The target is a staphylococcal SarA/SarZ/Rot-like helix-turn-helix transcriptional regulator.

Target sequence: MQSPMTQTSESIFYYELHRKQLLNQVKKHYDLKLNDLLFLKHLLACDSTCIPLYQVKRNLTFSLMEVHKSLTTLTDQRIIGKKRSNEDERKVFITLTEEQIEKIKQLLNEFEVLQQNVLQGMN

Starting minibinder sequence: MRALIERAREIAREDPNEGSKALFAVMEEAARRGNNPADVASLIEIGRFIAASKGVDPARRDRVYDLIN

Predicted starting complex, target first:
């Protein structure tokens, strides 16, 4: 049986299949999309418990629709919080409690393990 | 994209709650087609119109604000 990594075109195919498999596992285990995990990783990097939504939009290379989808999913699942400014209802902040931060860290660590398990089948 | 944006604008003028649904659908299509800044700007303007409309449900107004601001 030919090794999957013996040709450039075969490398592209295994990359695409591997990504698809990973996305399916993320959905199965967390009921989330990969973009949602990337969103959470960005939030942890901000090193703050109250992050203006416009800052996420400016610094993360997501479309407005992608930000909206992750914000909605993560808020609905209570993985993050959201509050609206009392002074200006157009301004929204993402909020993170200590418990939410620890849960997010655990989730992202579990994702690294899941990713490694998926990659082990590559060879 | 111009035709989809103008259709969303027409819907928003007649019914801001239906306009909100159209706005989200057209914003998703704009993202699929490469997220052209001019198209996004036009859609943001439609979102501001919807959010200022008296007939829009408060929850829909909040979701529009979350999208465009």
């Amino acid at each position: 049986m030919q090794s999957p990594m013996t040709q450039t075109s075969e490398s592209i195919f295994y990359y695409e299949l591997h990504r698809k498999q990973l996305l399916n596992q993320v959905k199965k285990h967390y009921d989330l999309k990969l973009n949602d995990l990337l969103f959470l990783k960005h939030l942890l990097a901000c090193d703050s418990t109250c992050i203006p939504l416009y800052q996420v939009k400016r610094n993360l290379t997501f479309s407005l629709m992608e930000v909206h989808k992750s914000l909605t999913t993560l808020t609905d699942q209570r993985i993050i919080g959201k509050k609206r400014s009392n002074e200006d209802e157009r301004k929204v902040f993402i909020t993170l409690t200590e418990e939410q931060i620890e849960k997010i860290k655990q989730l992202l660590n579990e994702f690294e393990v899941l990713q490694q398990n998926v990659l082990q089948g590559m060879n | 994209m111009r035709a989809l944006i103008e259709r969303a604008r027409e819907i928003a003028r007649e019914d801001p709650n239906e306009g909100s649904k159209a706005l989200f659908a057209v914003m998703e299509e704009a993202a699929r087609r490469g997220n052209n800044p001019a198209d996004v700007a036009s859609l943001i303007e439609i979102g501001r119109f919807i959010a200022a409309s008296k007939g829009v449900d408060p929850a829909r107004r909040d979701r529009v604000y979350d999208l465009i601001n």

All structures and outcomes here are a model's predictions, plausible but unverified by experiment.

Problem: Does F24→Y/E28→G/D66→S in the binder strengthen or weaken the complex with the target?

Solution: It is predicted to weaken it greatly, leaving no reliable pose. In the parent sequence (the best design so far), F24 and E28 of helix 2 rest against target M65. E28 also forms a salt bridge with target K69, and D66 of helix 4 with target K82 and R84. Glycine and serine cannot supply those charges, a likely cause.

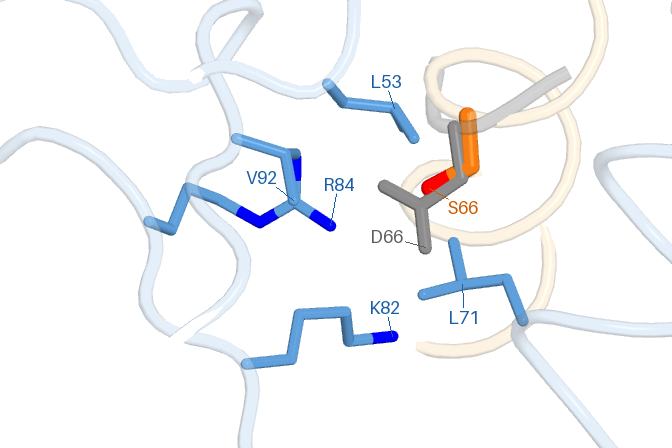
D66→S overlaid on the parent pose near target K82 and R84, with old side chains gray, new ones orange and target residues blue. In every panel, a dashed line is a polar contact in that particular model; some don't hold up in repeat predictions, and the text doesn't count them.

Problem: Is the binder worse than the parent sequence after R61→K/D66→Y/L67→E?

Solution: Yes, much worse in the model, which cannot place it confidently. Lysine keeps the charge R61 offers target E89, but tyrosine removes D66's. L67 lies against target L64 and M65, greasy neighbors that probably suit glutamate poorly.

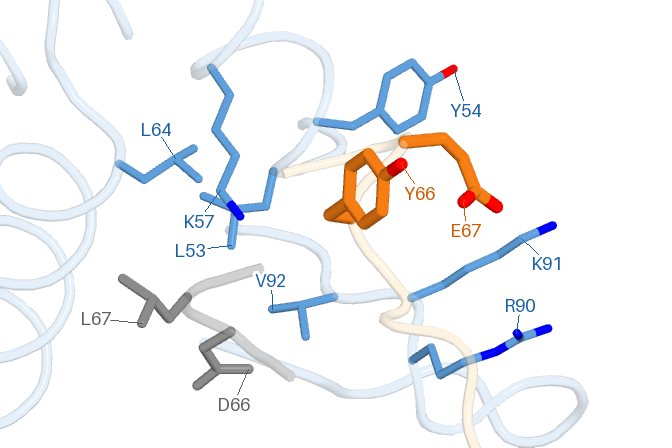
D66→Y and L67→E overlaid on the parent pose near target K57 and L64.

Problem: Is binding better after M27→L/R61→S/R63→N, or not?

Solution: Not. It is predicted to be far worse, with no settled pose. Binder R63 has no steady contact to lose. Breaking R61's salt bridge to target E89, or reshaping M27 where it meets target M65, seems the likelier cause.

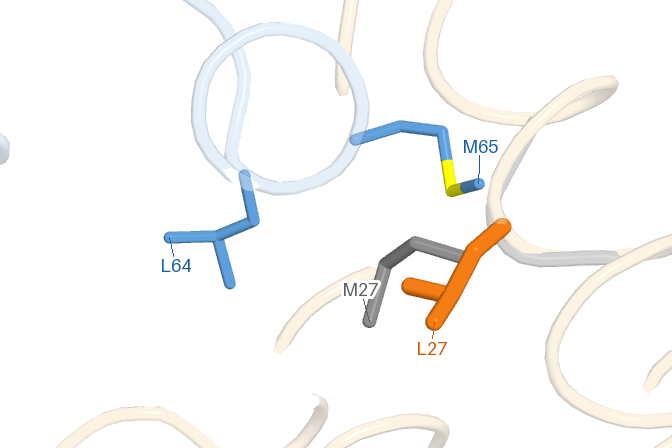
M27→L overlaid on the parent pose beside target L64 and M65.

Problem: Is the S20→V/R63→E/I68→L design predicted to be the better binder?

Solution: No, it is predicted worse. Binder positions 20 and 63 make no steady contact before or after, and 68 still only grazes target K57. Binder M27 gains contact with target L64, while binder N69 loses its backbone hydrogen bond to target K57. These small shifts do not clearly explain the decline.

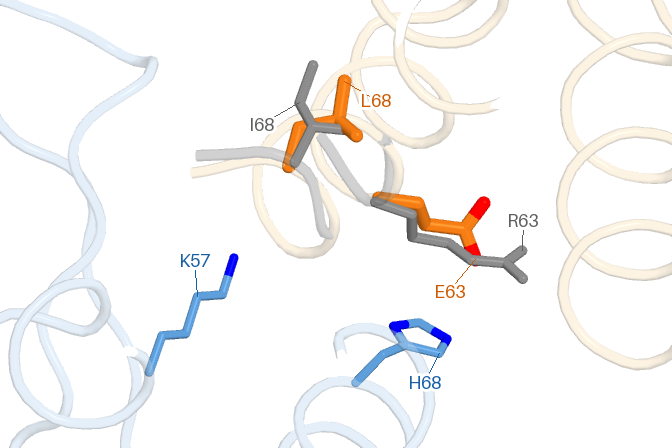
I68→L and R63→E with target K57 and H68.

Problem: Would N35→R/G47→A/Y65→I be preferred over the parent sequence for engaging the target?

Solution: No, the model strongly prefers the parent and finds no dependable pose. Binder Y65 lies against target E89 and R90, and isoleucine lacks its broad ring. Loop residue N35 only brushes target S63, and G47 has no steady contact, though added bulk there might disturb helix 3.

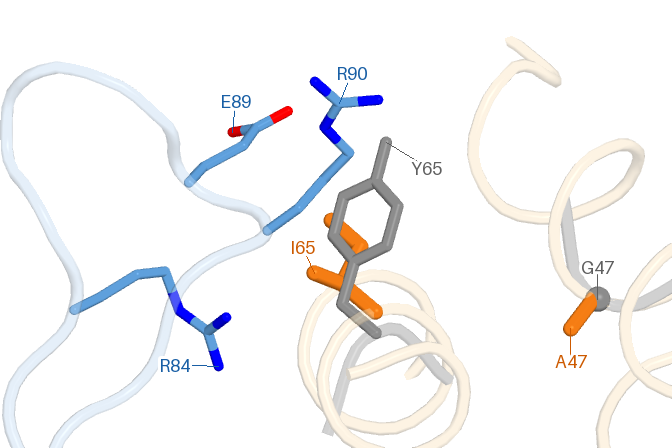
Y65→I and G47→A overlaid on the parent pose, with target E89 and R90.

Problem: Does E28→R/Y65→W/L67→A strengthen or weaken the complex?

Solution: It weakens the predicted complex sharply, and the pose becomes uncertain. Arginine puts a positive charge where E28 pairs with target K69, alanine shortens L67's reach toward target L64 and M65, and tryptophan enlarges Y65's ring. Any of these could contribute.

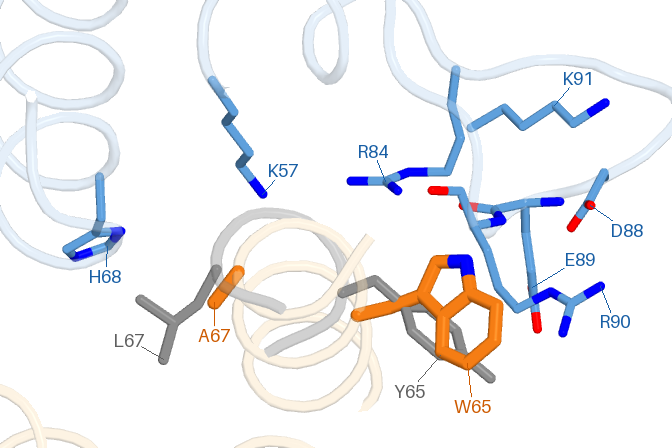
L67→A and Y65→W overlaid on the parent pose near target H68, E89 and R90.

Problem: Is the binder worse after F24→Y/L67→K/N69→G?

Solution: Yes, it is expected to bind far worse, without a convincing pose. Lysine brings charge to L67's hydrophobic contact, and tyrosine adds a hydroxyl where F24 meets target M65 and H68. Glycine may loosen the binder's tail, where N69 makes a backbone hydrogen bond to target K57.

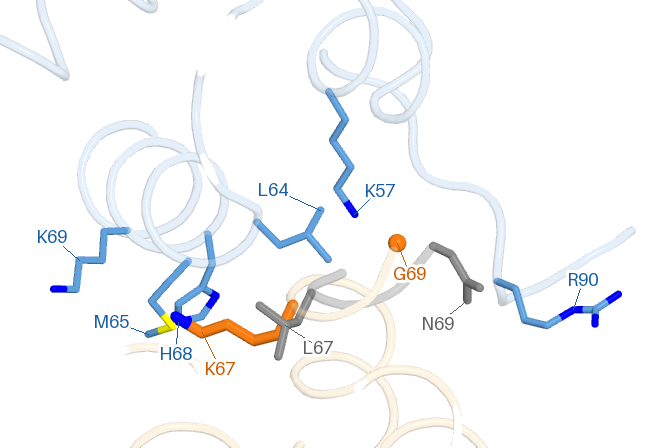
L67→K and N69→G overlaid on the parent pose near target K57, L64 and M65.

Problem: Is binding better after F24→W/E28→W/Y65→N, or not?

Solution: Not. Computed binding is much worse, and no clear pose emerges. Two tryptophans may crowd target M65, and one forfeits E28's salt bridge. Asparagine also offers target E89 and R90 less surface than Y65 does.

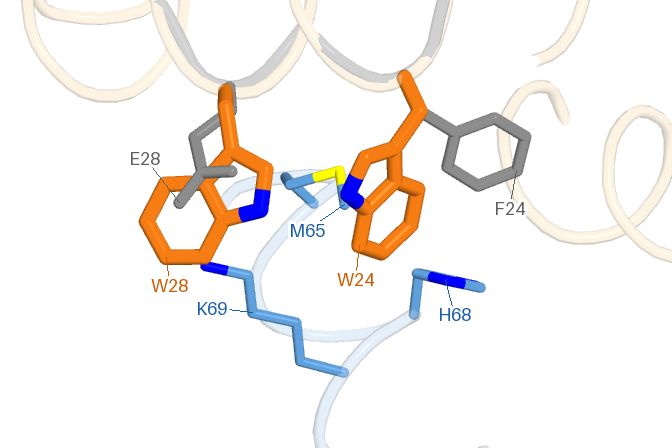
E28→W and F24→W overlaid on the parent pose beside target M65, H68 and K69.

Problem: Is F24→T/M27→V/N69→W predicted to be the better binder?

Solution: No, it is predicted far worse, with a doubtful pose. Binder F24 and M27 both cover target M65. Threonine and valine are shorter and less comfortable in a helix, so that cover probably thins. What tryptophan does at the tail, near target K57, is unresolved.

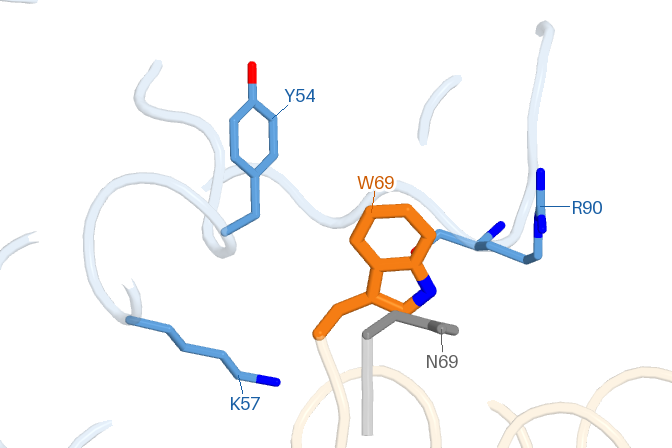
N69→W with target Y54, K57 and R90.

Problem: Would F24→I/A31→D/L67→F be preferred over the parent sequence?

Solution: No, the parent is heavily favored, and the design has no trustworthy modelled pose. Binder positions 24 and 67 stay hydrophobic but change shape, hinting that fit around target M65 matters. Aspartate also adds charge where A31 just reaches target S63, which confounds that reading.

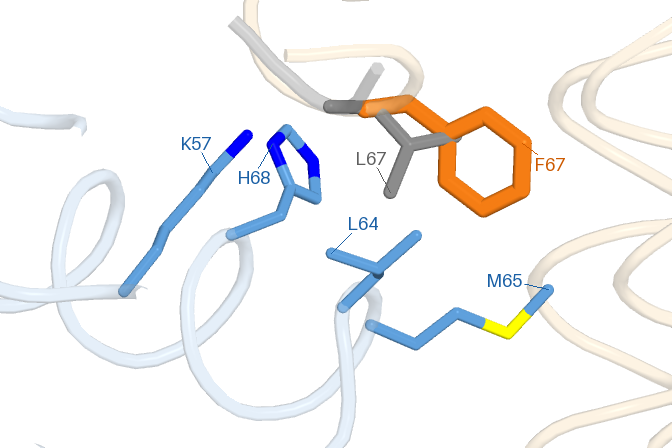
L67→F with target L64, M65 and H68.

Problem: Does F24→S/E28→K/N35→Y strengthen or weaken the complex?

Solution: It weakens it severely in the prediction, leaving the placement unclear. Serine removes F24's ring from target M65 and H68, and lysine at 28 would be expected to repel target K69. Binder N35 has only a glancing contact to lose.

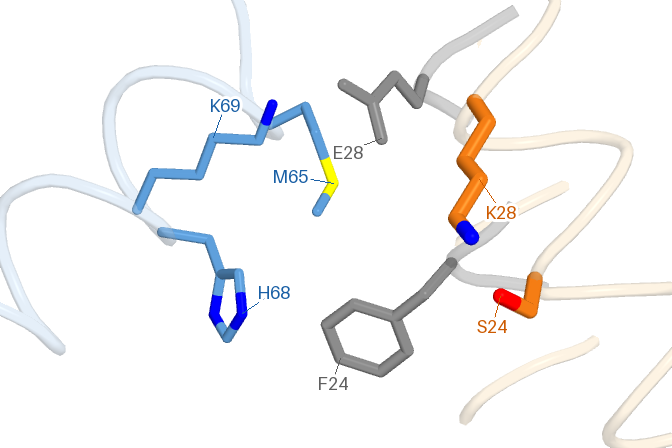
E28→K and F24→S overlaid on the parent pose near target M65, H68 and K69.

Problem: Is the binder worse after E28→Q/R61→F/L67→A?

Solution: Yes, far worse by prediction, with no firm pose. Glutamine keeps E28's size but not its charge, and phenylalanine cannot replace R61's salt bridge to target E89. Alanine also strips most of L67's side chain, so the causes cannot be separated.

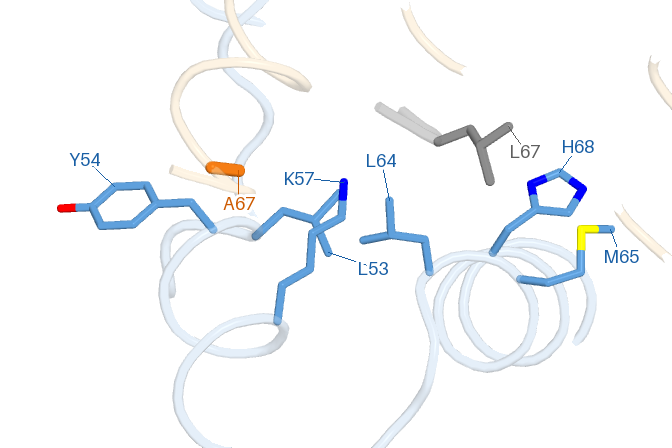
L67→A overlaid on the parent pose beside target L64 and M65.

Problem: Is binding better after A31→E/N36→D/R60→H, or not?

Solution: Better, yes, as predicted, and this design becomes the parent sequence. Where A31 of helix 2 hardly reaches target S63, the longer glutamate hydrogen-bonds to it. The gain comes despite like-charged target E66 nearby and binder E28 losing contact with target M65. Binder positions 36 and 60 make no steady contact before or after. The new bond is a plausible explanation, but no design isolates it.

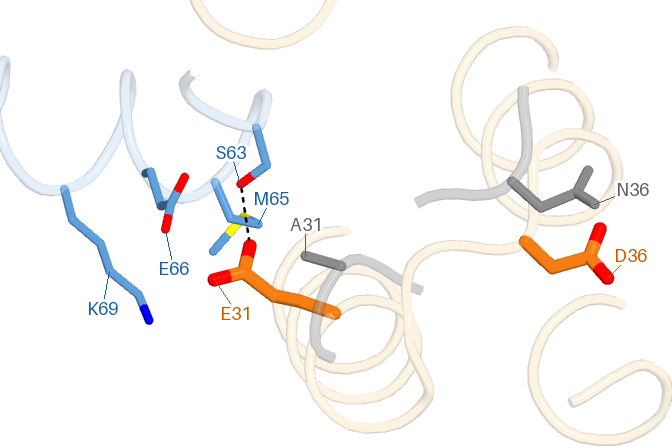
A31→E and N36→D with target S63, M65 and E66.

Problem: Is S42→E/I44→L/R63→N predicted to be the better binder?

Solution: No, it is predicted comparable, so the parent stays. Leucine in helix 3 rests on target L64 as I44 does, and binder positions 42 and 63 still lack steady contacts. Binder M27 picks up target L64 while N69 loses its hydrogen bond to target K57, changes that may offset each other.

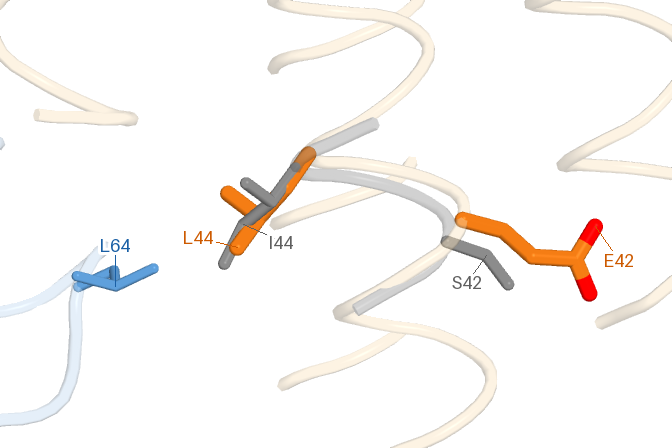
I44→L and S42→E with target L64.

Problem: Would L23→F/I44→L/R63→N be preferred over the parent sequence?

Solution: Yes, it is predicted to bind better and becomes the new parent. Binder F23, like L23, has no steady target contact, L44 eases off target L64, and N63 now brushes target H68. The gains lie elsewhere: binder D66 meets target L71, L67 meets target H68, and N69 meets target R90. F23 may reseat helix 4 through internal packing, but the previous design differs at both 23 and 42, so the credit is uncertain.

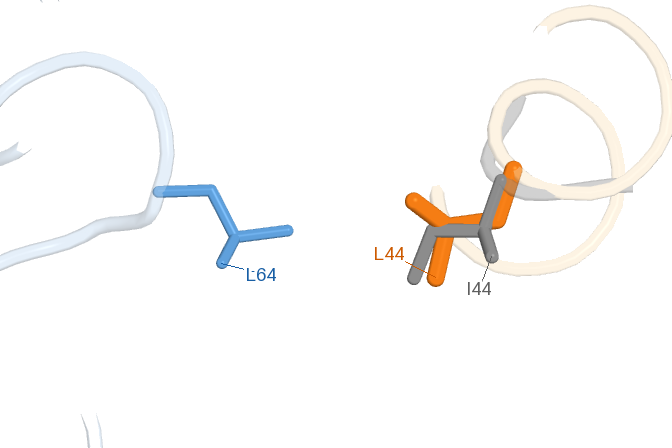
I44→L beside target L64.

Problem: Does F24→W/M27→I/L67→Y strengthen or weaken the complex?

Solution: The model has it greatly weakened, with no assured pose. All three parent residues touch target M65, and L67 also contacts target L64 and H68. Larger rings and a β-branched isoleucine probably fit this cluster badly.

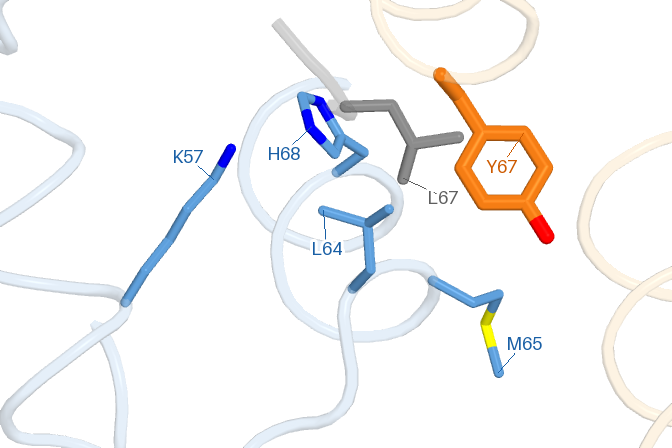
L67→Y with target L64, M65 and H68.

Problem: Is the binder worse after F24→N/E28→L/N63→Y?

Solution: Yes, predicted binding is much worse and the pose unreliable. Asparagine gives up F24's aromatic surface. Leucine might still touch target M65, but cannot pair with target K69 as E28 does. Tyrosine adds bulk where N63 skims target H68, with unknown effect.

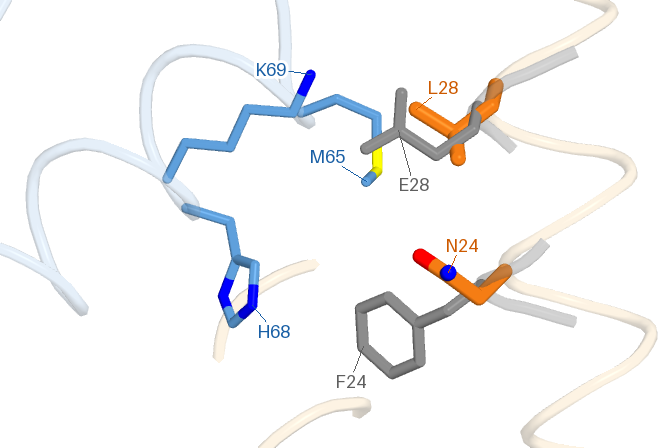
E28→L and F24→N with target M65, H68 and K69.

Problem: Is binding better after R61→K/D62→Q/Y65→R, or not?

Solution: Not. It is computed to be far worse, with no well-defined pose. Glutamine cannot keep D62's salt bridge to target R84, and arginine replaces Y65's ring with a positive charge beside target R90. Both seem costly, although lysine preserves R61's charge near target E89.

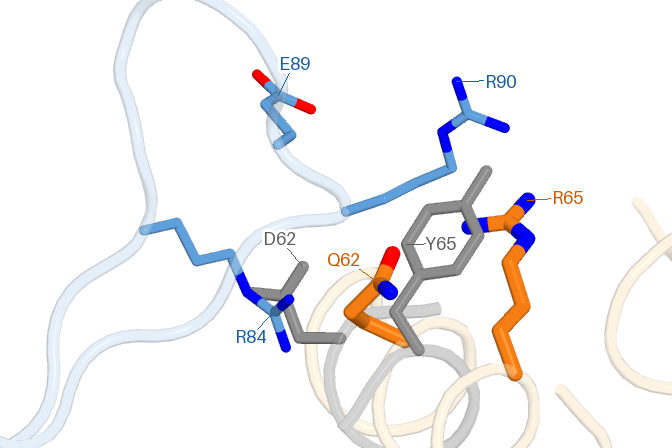
D62→Q and Y65→R with target R84, E89 and R90.

The best design combines A31→E/N36→D/R60→H with L23→F/I44→L/R63→N. It has a confidently modelled interface and is predicted to bind far better than the start.

Final sequence: MRALIERAREIAREDPNEGSKAFFAVMEEAERRGNDPADVASLLEIGRFIAASKGVDPAHRDNVYDLIN

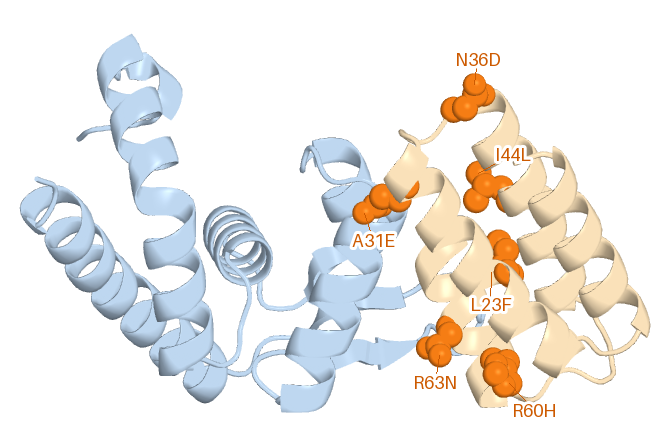
The final complex, with the target pale blue, the binder pale orange and side chains that differ from the start as orange spheres.

The predictions favor a close hydrophobic fit on target L64, M65 and H68, supplied by binder F24, M27 and L67. Around it they favor complementary charges: binder E28 for target K69, D62 for target R84, D66 for target K82 and R84, and R61 for target E89. Binder Y65 lays an aromatic ring against target E89 and R90, while E31 offers target S63 a hydrogen bond.

The predictions disfavor resizing the central hydrophobic residues, making them polar, or removing or reversing the paired charges. Since replacements always come in groups, no single residue is shown to be indispensable. Both predicted gains leave that center intact and change positions at or beyond its edge.